User: The target is the hemerythrin-like domain-containing protein from Thermogymnomonas acidicola.

Target sequence: MVRDHEEANRLLRDLLRAIDGGEIDIDLFERISVGLRRHIYAEEEDMFPRALQARPDLSAKVSGLEMEHASIWMLLDRVEGEIRRNEVVKAPKYVQEIYDILQAHNVQEEKDVYPVAGTDPPLASFRVPDGWVCRKLRRPASTGH

Starting minibinder: RSRRRELIRRLRELLEELIRIAEELGLDEMKDFANGALDTIDRIPDSEARRIVRHLKIFIEYFKDRARQ

Folding the sequences together gives this model.
Amino acid sequence: MVRDHEEANRLLRDLLRAIDGGEIDIDLFERISVGLRRHIYAEEEDMFPRALQARPDLSAKVSGLEMEHASIWMLLDRVEGEIRRNEVVKAPKYVQEIYDILQAHNVQEEKDVYPVAGTDPPLASFRVPDGWVCRKLRRPASTGH
Amino acid sequence: RSRRRELIRRLRELLEELIRIAEELGLDEMKDFANGALDTIDRIPDSEARRIVRHLKIFIEYFKDRARQ
């Protein structure tokens, strides 16, 4: 999981550098988006449950981290929507917000949660199911987004 | 003192707005988070409160944009 944070940060810095040069690197963004969504899935469906089983008193911390996952998820959706419509207007701002959120977010996970969760499967072993959304955005299947 | 009071007042307003939106949309986990934060609001450190406010603004803007569709 820590290596996943380092890779995401590296790719986001590369994307932000390209944006400063006047260009959204769509292929790089899609790689970042797939990686972040898989990472969030692995945390919320595997790692966080293991941490809470060992330390139930972390529930408030985990809930706050899941709120930040929802922010990242929604910002990724906004960037993808702009790319799909070929109307890249606010996407650079959204990418910067994703990066900024992750800096404090990753430190809190690495400090307070990862040490109690135990050994993680490789990130590549996780596949995000169709229709899965992070916990804070989950709705009844028939009425919500 | 007065900076914290204003921060907590702002946080409370945004949490209450999020609860209304989450209730309407059936976002039970989001609603539970917001209620939990309200229950403990006086114990939230300033730095955490500022982070929560940032995210609440993102959520509320996102959901307001979608309500227009």

Model: All structures and binding effects here are computed predictions, with none measured.

User: What does Arg54→Phe do in the binder's third helix?

Model: It is predicted to boost binding, and this mutant becomes the current lead. Arg54 forms a salt bridge with the target's Asp100, whereas Phe54 lies against the target's Glu97 and Ile101. Binder Glu61 also gains a salt bridge to target Lys90. Covering nonpolar surface with an aromatic ring seems to be worth more here than the original charge pair.

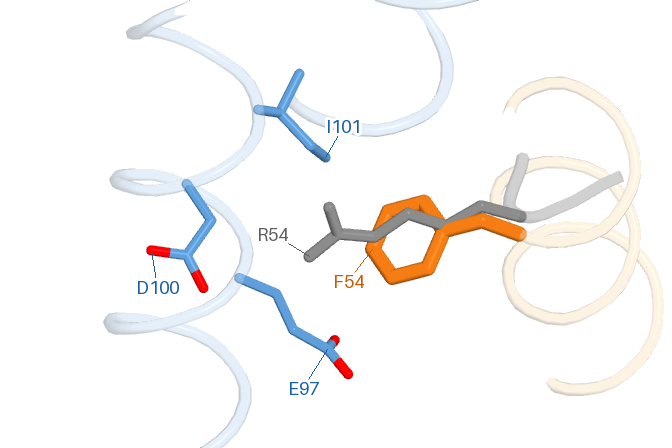
Arg54→Phe beside target Glu97, Asp100 and Ile101, with the old side chain gray, the new one orange and the target's residues blue. These views use one predicted model apiece and draw its polar contacts as dashes; some don't hold up in repeat predictions, and the text doesn't count them.

User: What about Phe63→Trp, further along that helix?

Model: The mutant scores far below the current lead. Phe63 touches the target's Met74 and Leu137, but tryptophan keeps only Leu137. Binder Phe33 picks up target Ser63 and Gly64, while binder Glu61 loses its salt bridges to target Arg78 and Lys90. The differently shaped ring may shift how the binder sits.

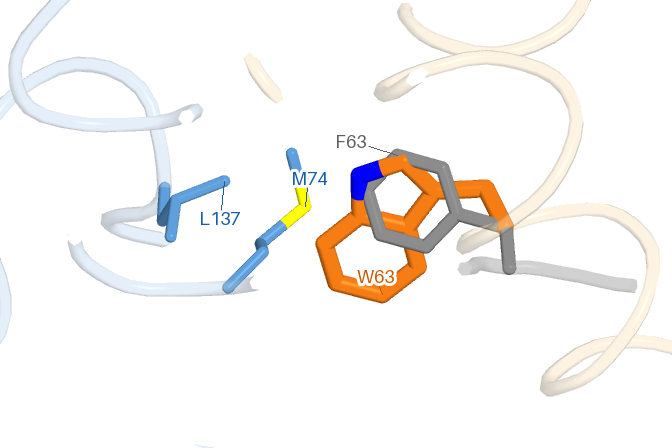
Phe63→Trp with the target's Met74 and Leu137.

User: And Leu25→Arg, in the first helix?

Model: By the model, this mutant is less likely to bind than the current lead. Both residues make a backbone hydrogen bond to the target's Arg139, so the contacts don't explain the drop. One possibility is that a positive charge is unwelcome so near a target arginine.

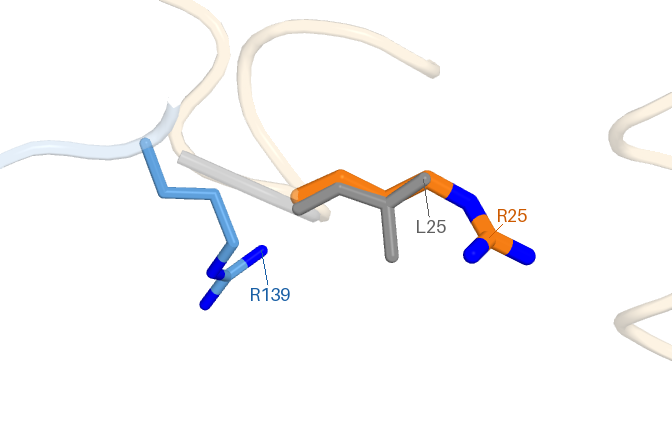
Leu25→Arg near the target's Arg139.

User: How does Arg51→Lys fare in the third helix?

Model: It ranks about level with the current lead, which keeps arginine. Either side chain forms a salt bridge with the target's Glu68, as expected of two long, positively charged residues.

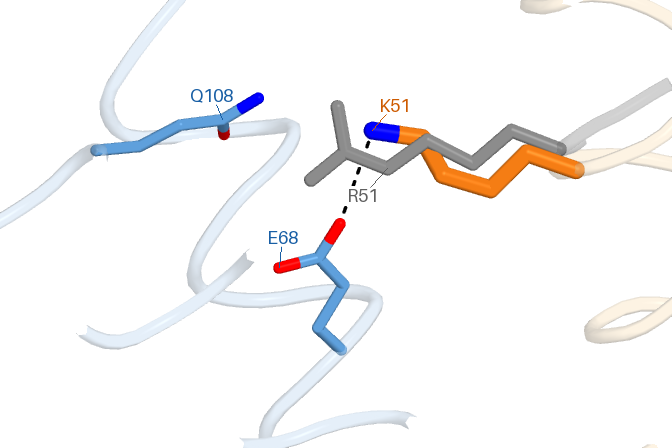
Arg51→Lys with the target's Glu68 and Gln108.

User: What happens with Glu29→Gly, in the second helix?

Model: The replacement is predicted to destabilize the complex greatly. Glu29 rests against Arg135 and Lys136 in a target loop and forms a salt bridge with Arg135. Glycine only grazes Lys136. Removing the side chain probably costs useful packing, and glycine's flexibility may also loosen the binder's helix.

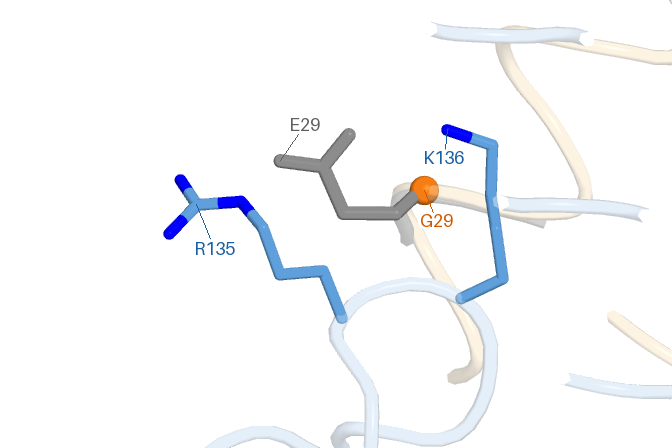
Glu29→Gly beside the target's Arg135 and Lys136.

User: What is the effect of His55→Asn, in the third helix?

Model: This mutant scores above the current lead and takes its place. His55 contacts the target's Met67, Glu68 and Ile101 and hydrogen-bonds to its Ser71. Asparagine keeps the Glu68 contact and the Ser71 bond, and adds a hydrogen bond to the backbone of Met67.

Binder Leu18 and Met30 now reach target Met67, and binder Phe33 meets target Ser63. In exchange, binder Ile58 and Phe59 lose touch with target Ser71, and binder Glu61 with target Arg78. A compact amide that can both donate and accept hydrogen bonds appears to suit this spot.

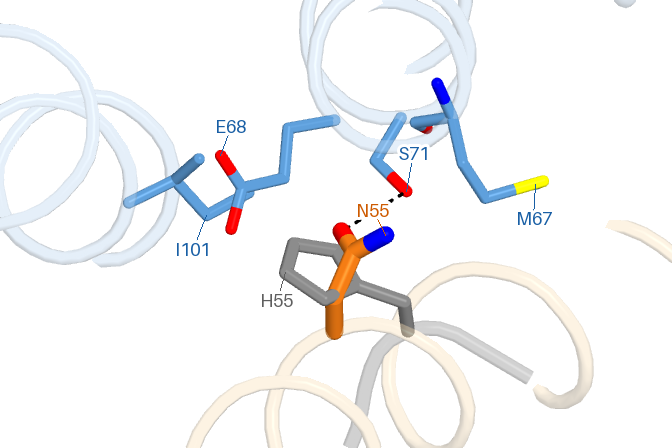
His55→Asn among the target's Met67, Glu68, Ser71 and Ile101.

User: How about Phe63→Leu?

Model: It ranks far worse than the current lead. In that design Phe63 has no consistent target contact, and leucine merely brushes the target's Met74. Elsewhere, binder Leu56 loses target Met67 and binder Ile58 loses target Ile101. Since both a larger and a smaller residue do badly, phenylalanine's shape may help hold the surrounding binder residues in place.

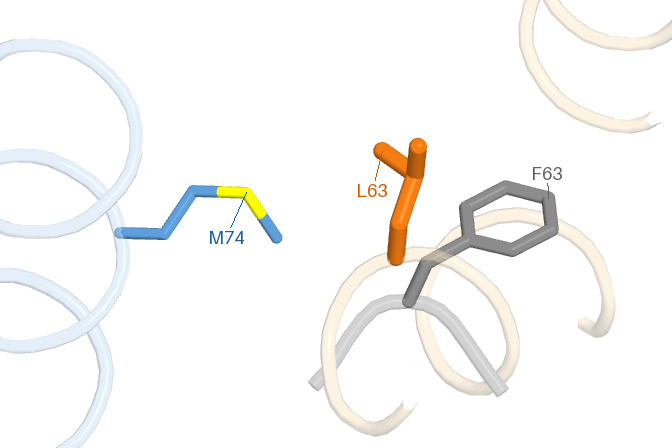
Phe63→Leu near the target's Met74.

User: What does Met30→Phe do in the second helix?

Model: It is predicted to diminish binding sharply. Met30 lies against the target's Met67 and Lys136, and phenylalanine keeps both while adding Ala70. Binder Phe33, Phe54 and Asn55 gain contacts too. However, binder Leu18 leaves target Met67, binder Arg51 stops packing against target Gln108, and binder Glu29 loses a salt bridge to target Lys136. The rigid ring may fit less comfortably than flexible methionine, even though it touches more of the target.

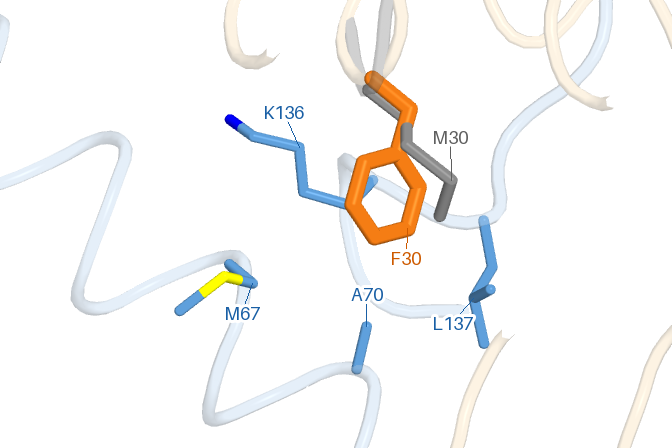
Met30→Phe with the target's Met67, Ala70, Lys136 and Leu137.

User: And Glu48→Asp, in the third helix?

Model: Predicted binding is essentially unchanged, and the current lead stays. Neither residue makes a lasting contact with the target, and the replacement preserves the negative charge.

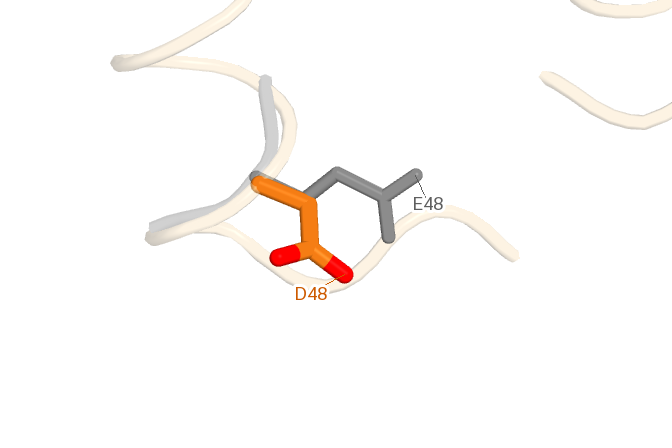
Phe54's helix at the Glu48→Asp replacement, with no target residue close enough to be drawn.

User: What comes of Phe54→Tyr?

Model: The mutant scores about the same as the current lead, so phenylalanine is retained. In this lead Phe54 rests on the target's Asp100. Tyrosine does too, while also hydrogen-bonding to it and touching the target's Ile101. The shared aromatic ring seems to be what counts, with no clear benefit from the hydroxyl.

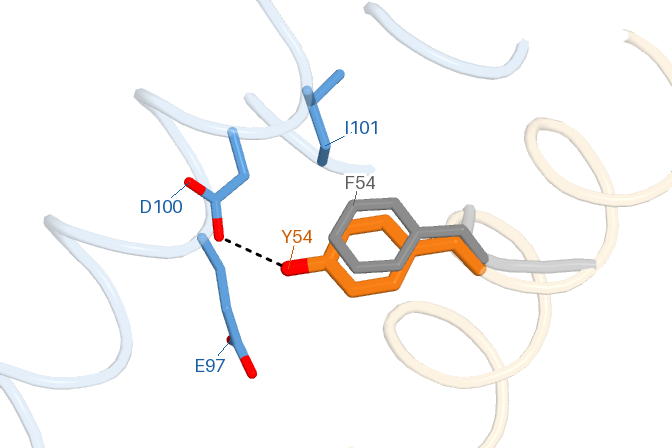
Phe54→Tyr beside the target's Glu97, Asp100 and Ile101.

User: How does Leu56→Phe compare, two residues along?

Model: By the model, it is much less likely to bind than the current lead. Leu56 contacts the target's Met67, whereas phenylalanine finds no stable partner on the target. Binder Leu18 also loses Met67, binder Asn55 loses its bond to that residue's backbone, and binder Phe59 loses target Leu137. The bulkier ring probably disturbs the group of binder side chains gathered around target Met67.

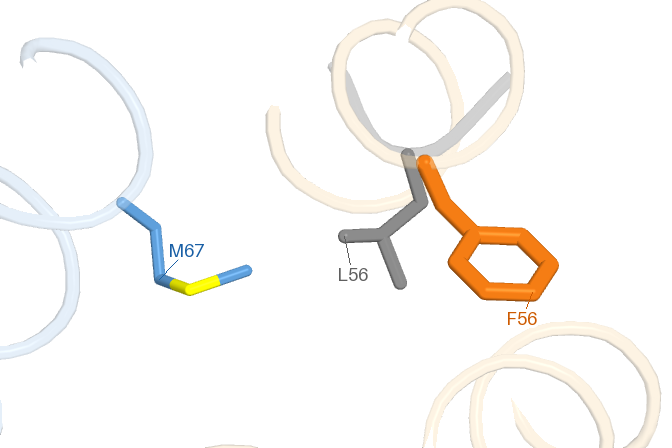
Leu56→Phe near the target's Met67.

User: What about Glu29→Tyr?

Model: It ranks roughly even with the current lead and is not carried forward. Glu29 here forms salt bridges with the target's Arg135 and Lys136, but also sits near the like-charged target Glu66. Tyrosine gives up both the attraction and the repulsion while still lying against Arg135 and Lys136. Set beside glycine, this suggests that having a substantial side chain matters more than the salt bridges.

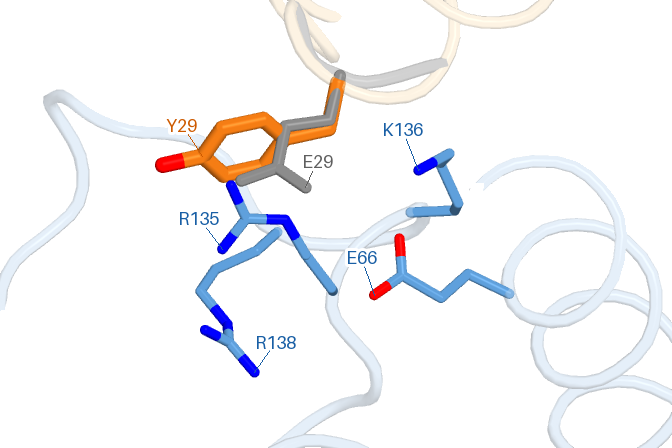
Glu29→Tyr with the target's Glu66, Arg135, Lys136 and Arg138.

User: What does Leu27→Gln do in the loop between the first two helices?

Model: The model finds it about as likely to bind as the current lead, which keeps leucine. Leu27 packs against the target's Leu137 and Arg139. Glutamine instead hydrogen-bonds to the backbone of target Arg135 and Arg138 and touches Lys136. Binder Leu25 gains packing against target Arg139, while binder Glu29 loses its salt bridge to target Lys136 and binder Leu56 loses target Met67. The gains and losses apparently balance.

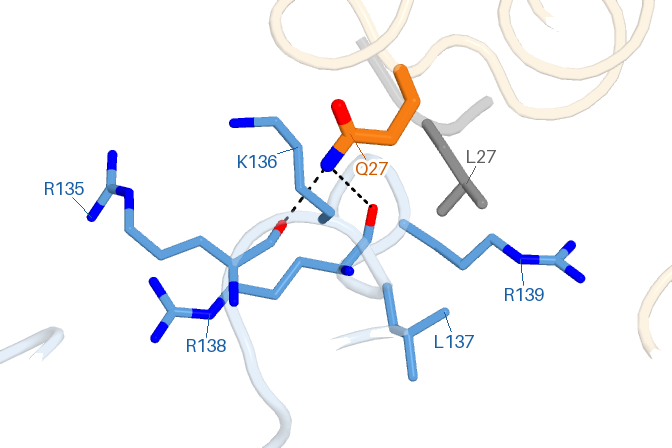
Leu27→Gln along the target's loop from Arg135 to Arg139.

User: And its neighbor, Asp28→Glu?

Model: This mutant scores on a par with the current lead, so aspartate stays. Both acidic side chains only skim the target's Pro140, and the extra length finds no new partner.

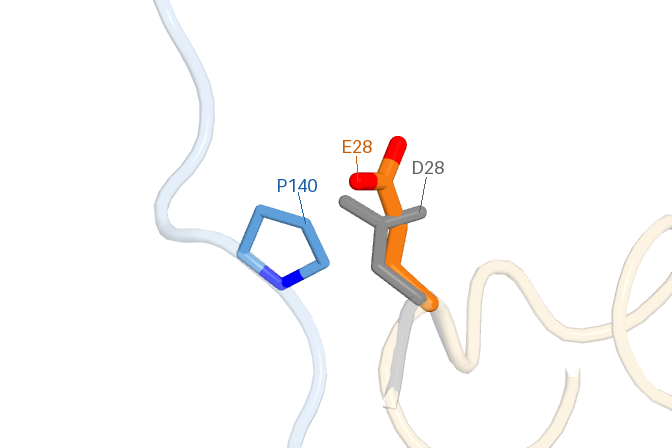
Asp28→Glu near the target's Pro140.

User: How does Asn55→Asp turn out?

Model: It is predicted to diminish binding relative to the current lead. Aspartate still touches the target's Glu68 and hydrogen-bonds to Ser71, but the bond to the Met67 backbone disappears. So does the hydrogen bond from binder Arg51 to target Gln108. Aspartate is nearly the same shape as asparagine, so the likely causes are that it lacks the amide's hydrogen-bond donor and puts a negative charge beside target Glu68.

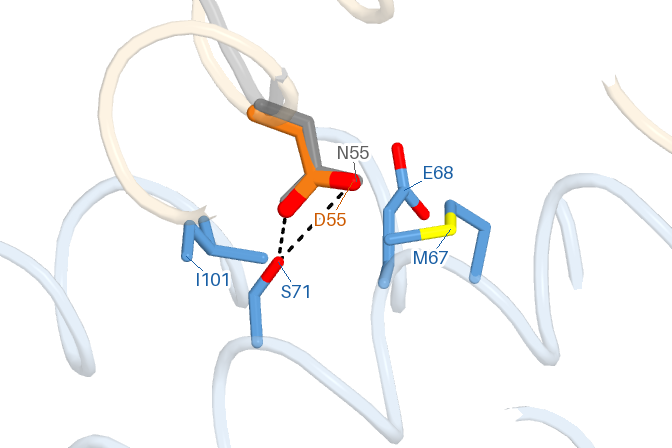
Asn55→Asp among the target's Met67, Glu68, Ser71 and Ile101.

User: And Asn55→Phe?

Model: That replacement is predicted to destabilize the complex severely. The ring lies against the target's Met67 and Glu68 but makes neither of asparagine's hydrogen bonds. Binder Arg51 again loses its bond to target Gln108, and binder Leu56 loses target Met67. Together with histidine and aspartate, this points to a site that prefers a small, neutral, polar side chain.

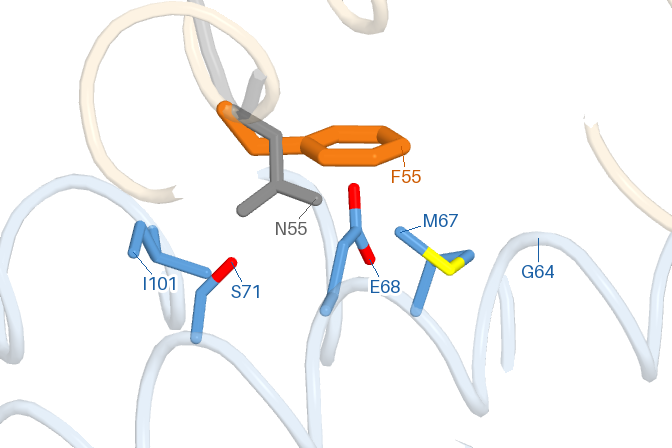
Asn55→Phe with the target's Gly64, Met67, Glu68, Ser71 and Ile101.

User: What happens when the charge is reversed with Glu29→Arg?

Model: The mutant ranks about the same as the current lead, which keeps glutamate. Arginine loses the salt bridges and sits near the positive charges of target Arg135 and Arg138, yet it still packs against Arg135 and Lys136. Acidic, aromatic and basic residues all perform alike here, which supports the idea that packing or helix stability matters more than charge.

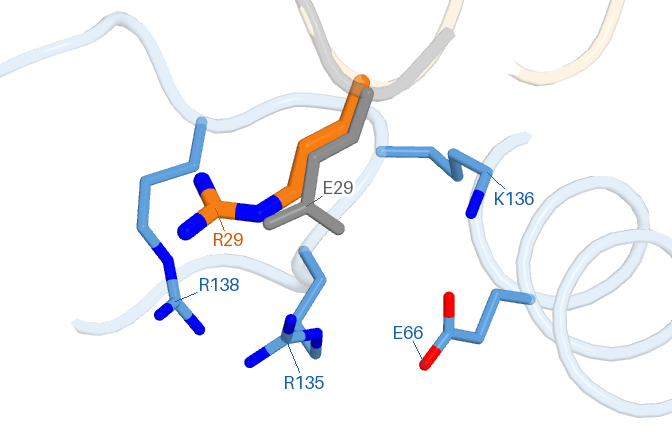
Glu29→Arg with the target's Glu66, Arg135, Lys136 and Arg138.

User: What does Phe59→Gln do in the third helix?

Model: It is predicted to stabilize the complex, and the mutant becomes the current lead. Phe59 contacts the target's Met67, Ala70, Met74 and Leu137. Glutamine keeps the packing against Met74 and forms hydrogen bonds to Ser71 and the Met67 backbone.

Binder Phe54 moves from target Asp100 to Glu97, binder Ile58 regains target Ser71, and binder Glu61 gains a backbone hydrogen bond with target Arg78. Binder Leu18 and Arg51 lose packing against target Met67 and Gln108, respectively. As at position 55, an amide seems to satisfy polar groups on this target helix that a phenyl ring can only cover.

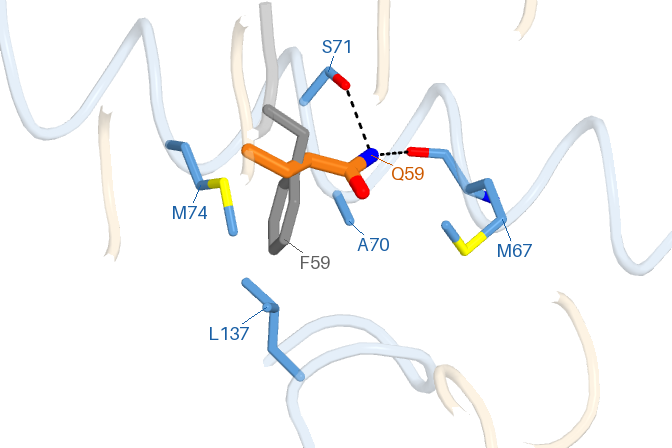
Phe59→Gln among the target's Met67, Ala70, Ser71, Met74 and Leu137.

User: How about Leu25→Tyr?

Model: Predicted binding hardly changes, and the current lead keeps leucine. The backbone hydrogen bond to the target's Arg139 gives way to a glancing contact, and binder Tyr62 loses a hydrogen bond to target Asp77. Since a large neutral residue is tolerated, arginine's earlier penalty may reflect its charge more than its size.

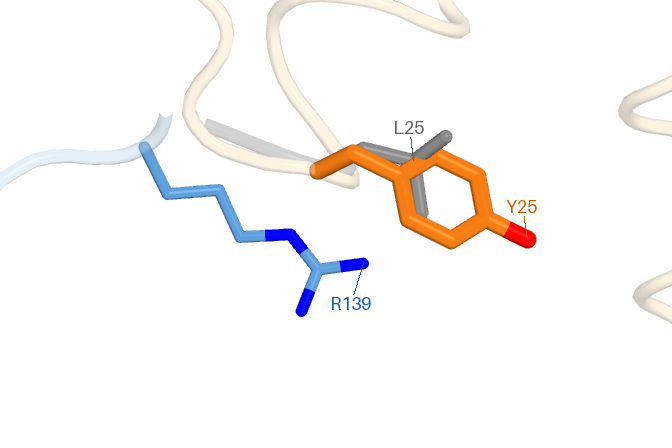
Leu25→Tyr near the target's Arg139.

User: Which design is best overall?

Model: The one carrying Arg54→Phe/His55→Asn/Phe59→Gln, which ranks far better than the starting design and has a confidently predicted interface.

Final sequence: RSRRRELIRRLRELLEELIRIAEELGLDEMKDFANGALDTIDRIPDSEARRIVFNLKIQIEYFKDRARQ

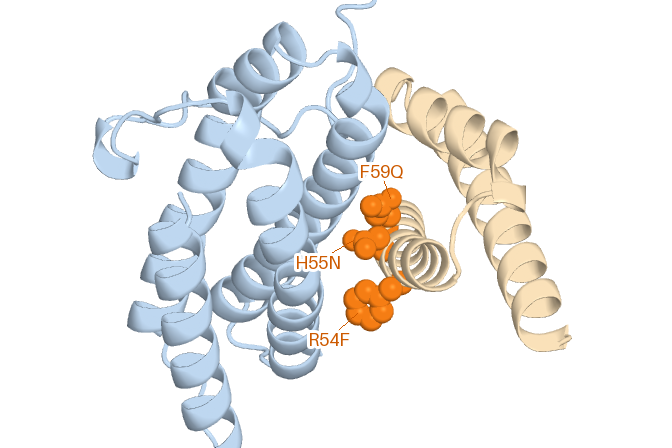
The whole final complex, with the target pale blue, the binder pale orange and the side chains that differ from the start as orange spheres.

User: So what does this target want from a binder?

Model: The predictions favor a third helix that combines polar anchors with nonpolar packing. Neutral amides suit binder positions 55 and 59. In the final design both hydrogen-bond to target Ser71, and Gln59 also bonds to the backbone of target Met67. Position 54 favors an aromatic ring near target Glu97 and Ile101, and position 51 takes arginine or lysine opposite target Glu68. Binder Ile58, Glu61, Tyr62 and Asp65 extend the interface across target Leu75, Asp77, Arg78 and Lys93, though no mutant tests them.

On the second helix, binder Met30 and Phe33 cover target Met67. Position 29 needs a substantial side chain against target Arg135 and Lys136, with little preference for charge. Positions 27, 28 and 48 tolerate the replacements tried.

The predictions argue for keeping the binder's Met30, Leu56 and Phe63. They argue against phenylalanine at 30, 55 or 56, tryptophan or leucine at 63, aspartate at 55, glycine at 29 and arginine at 25.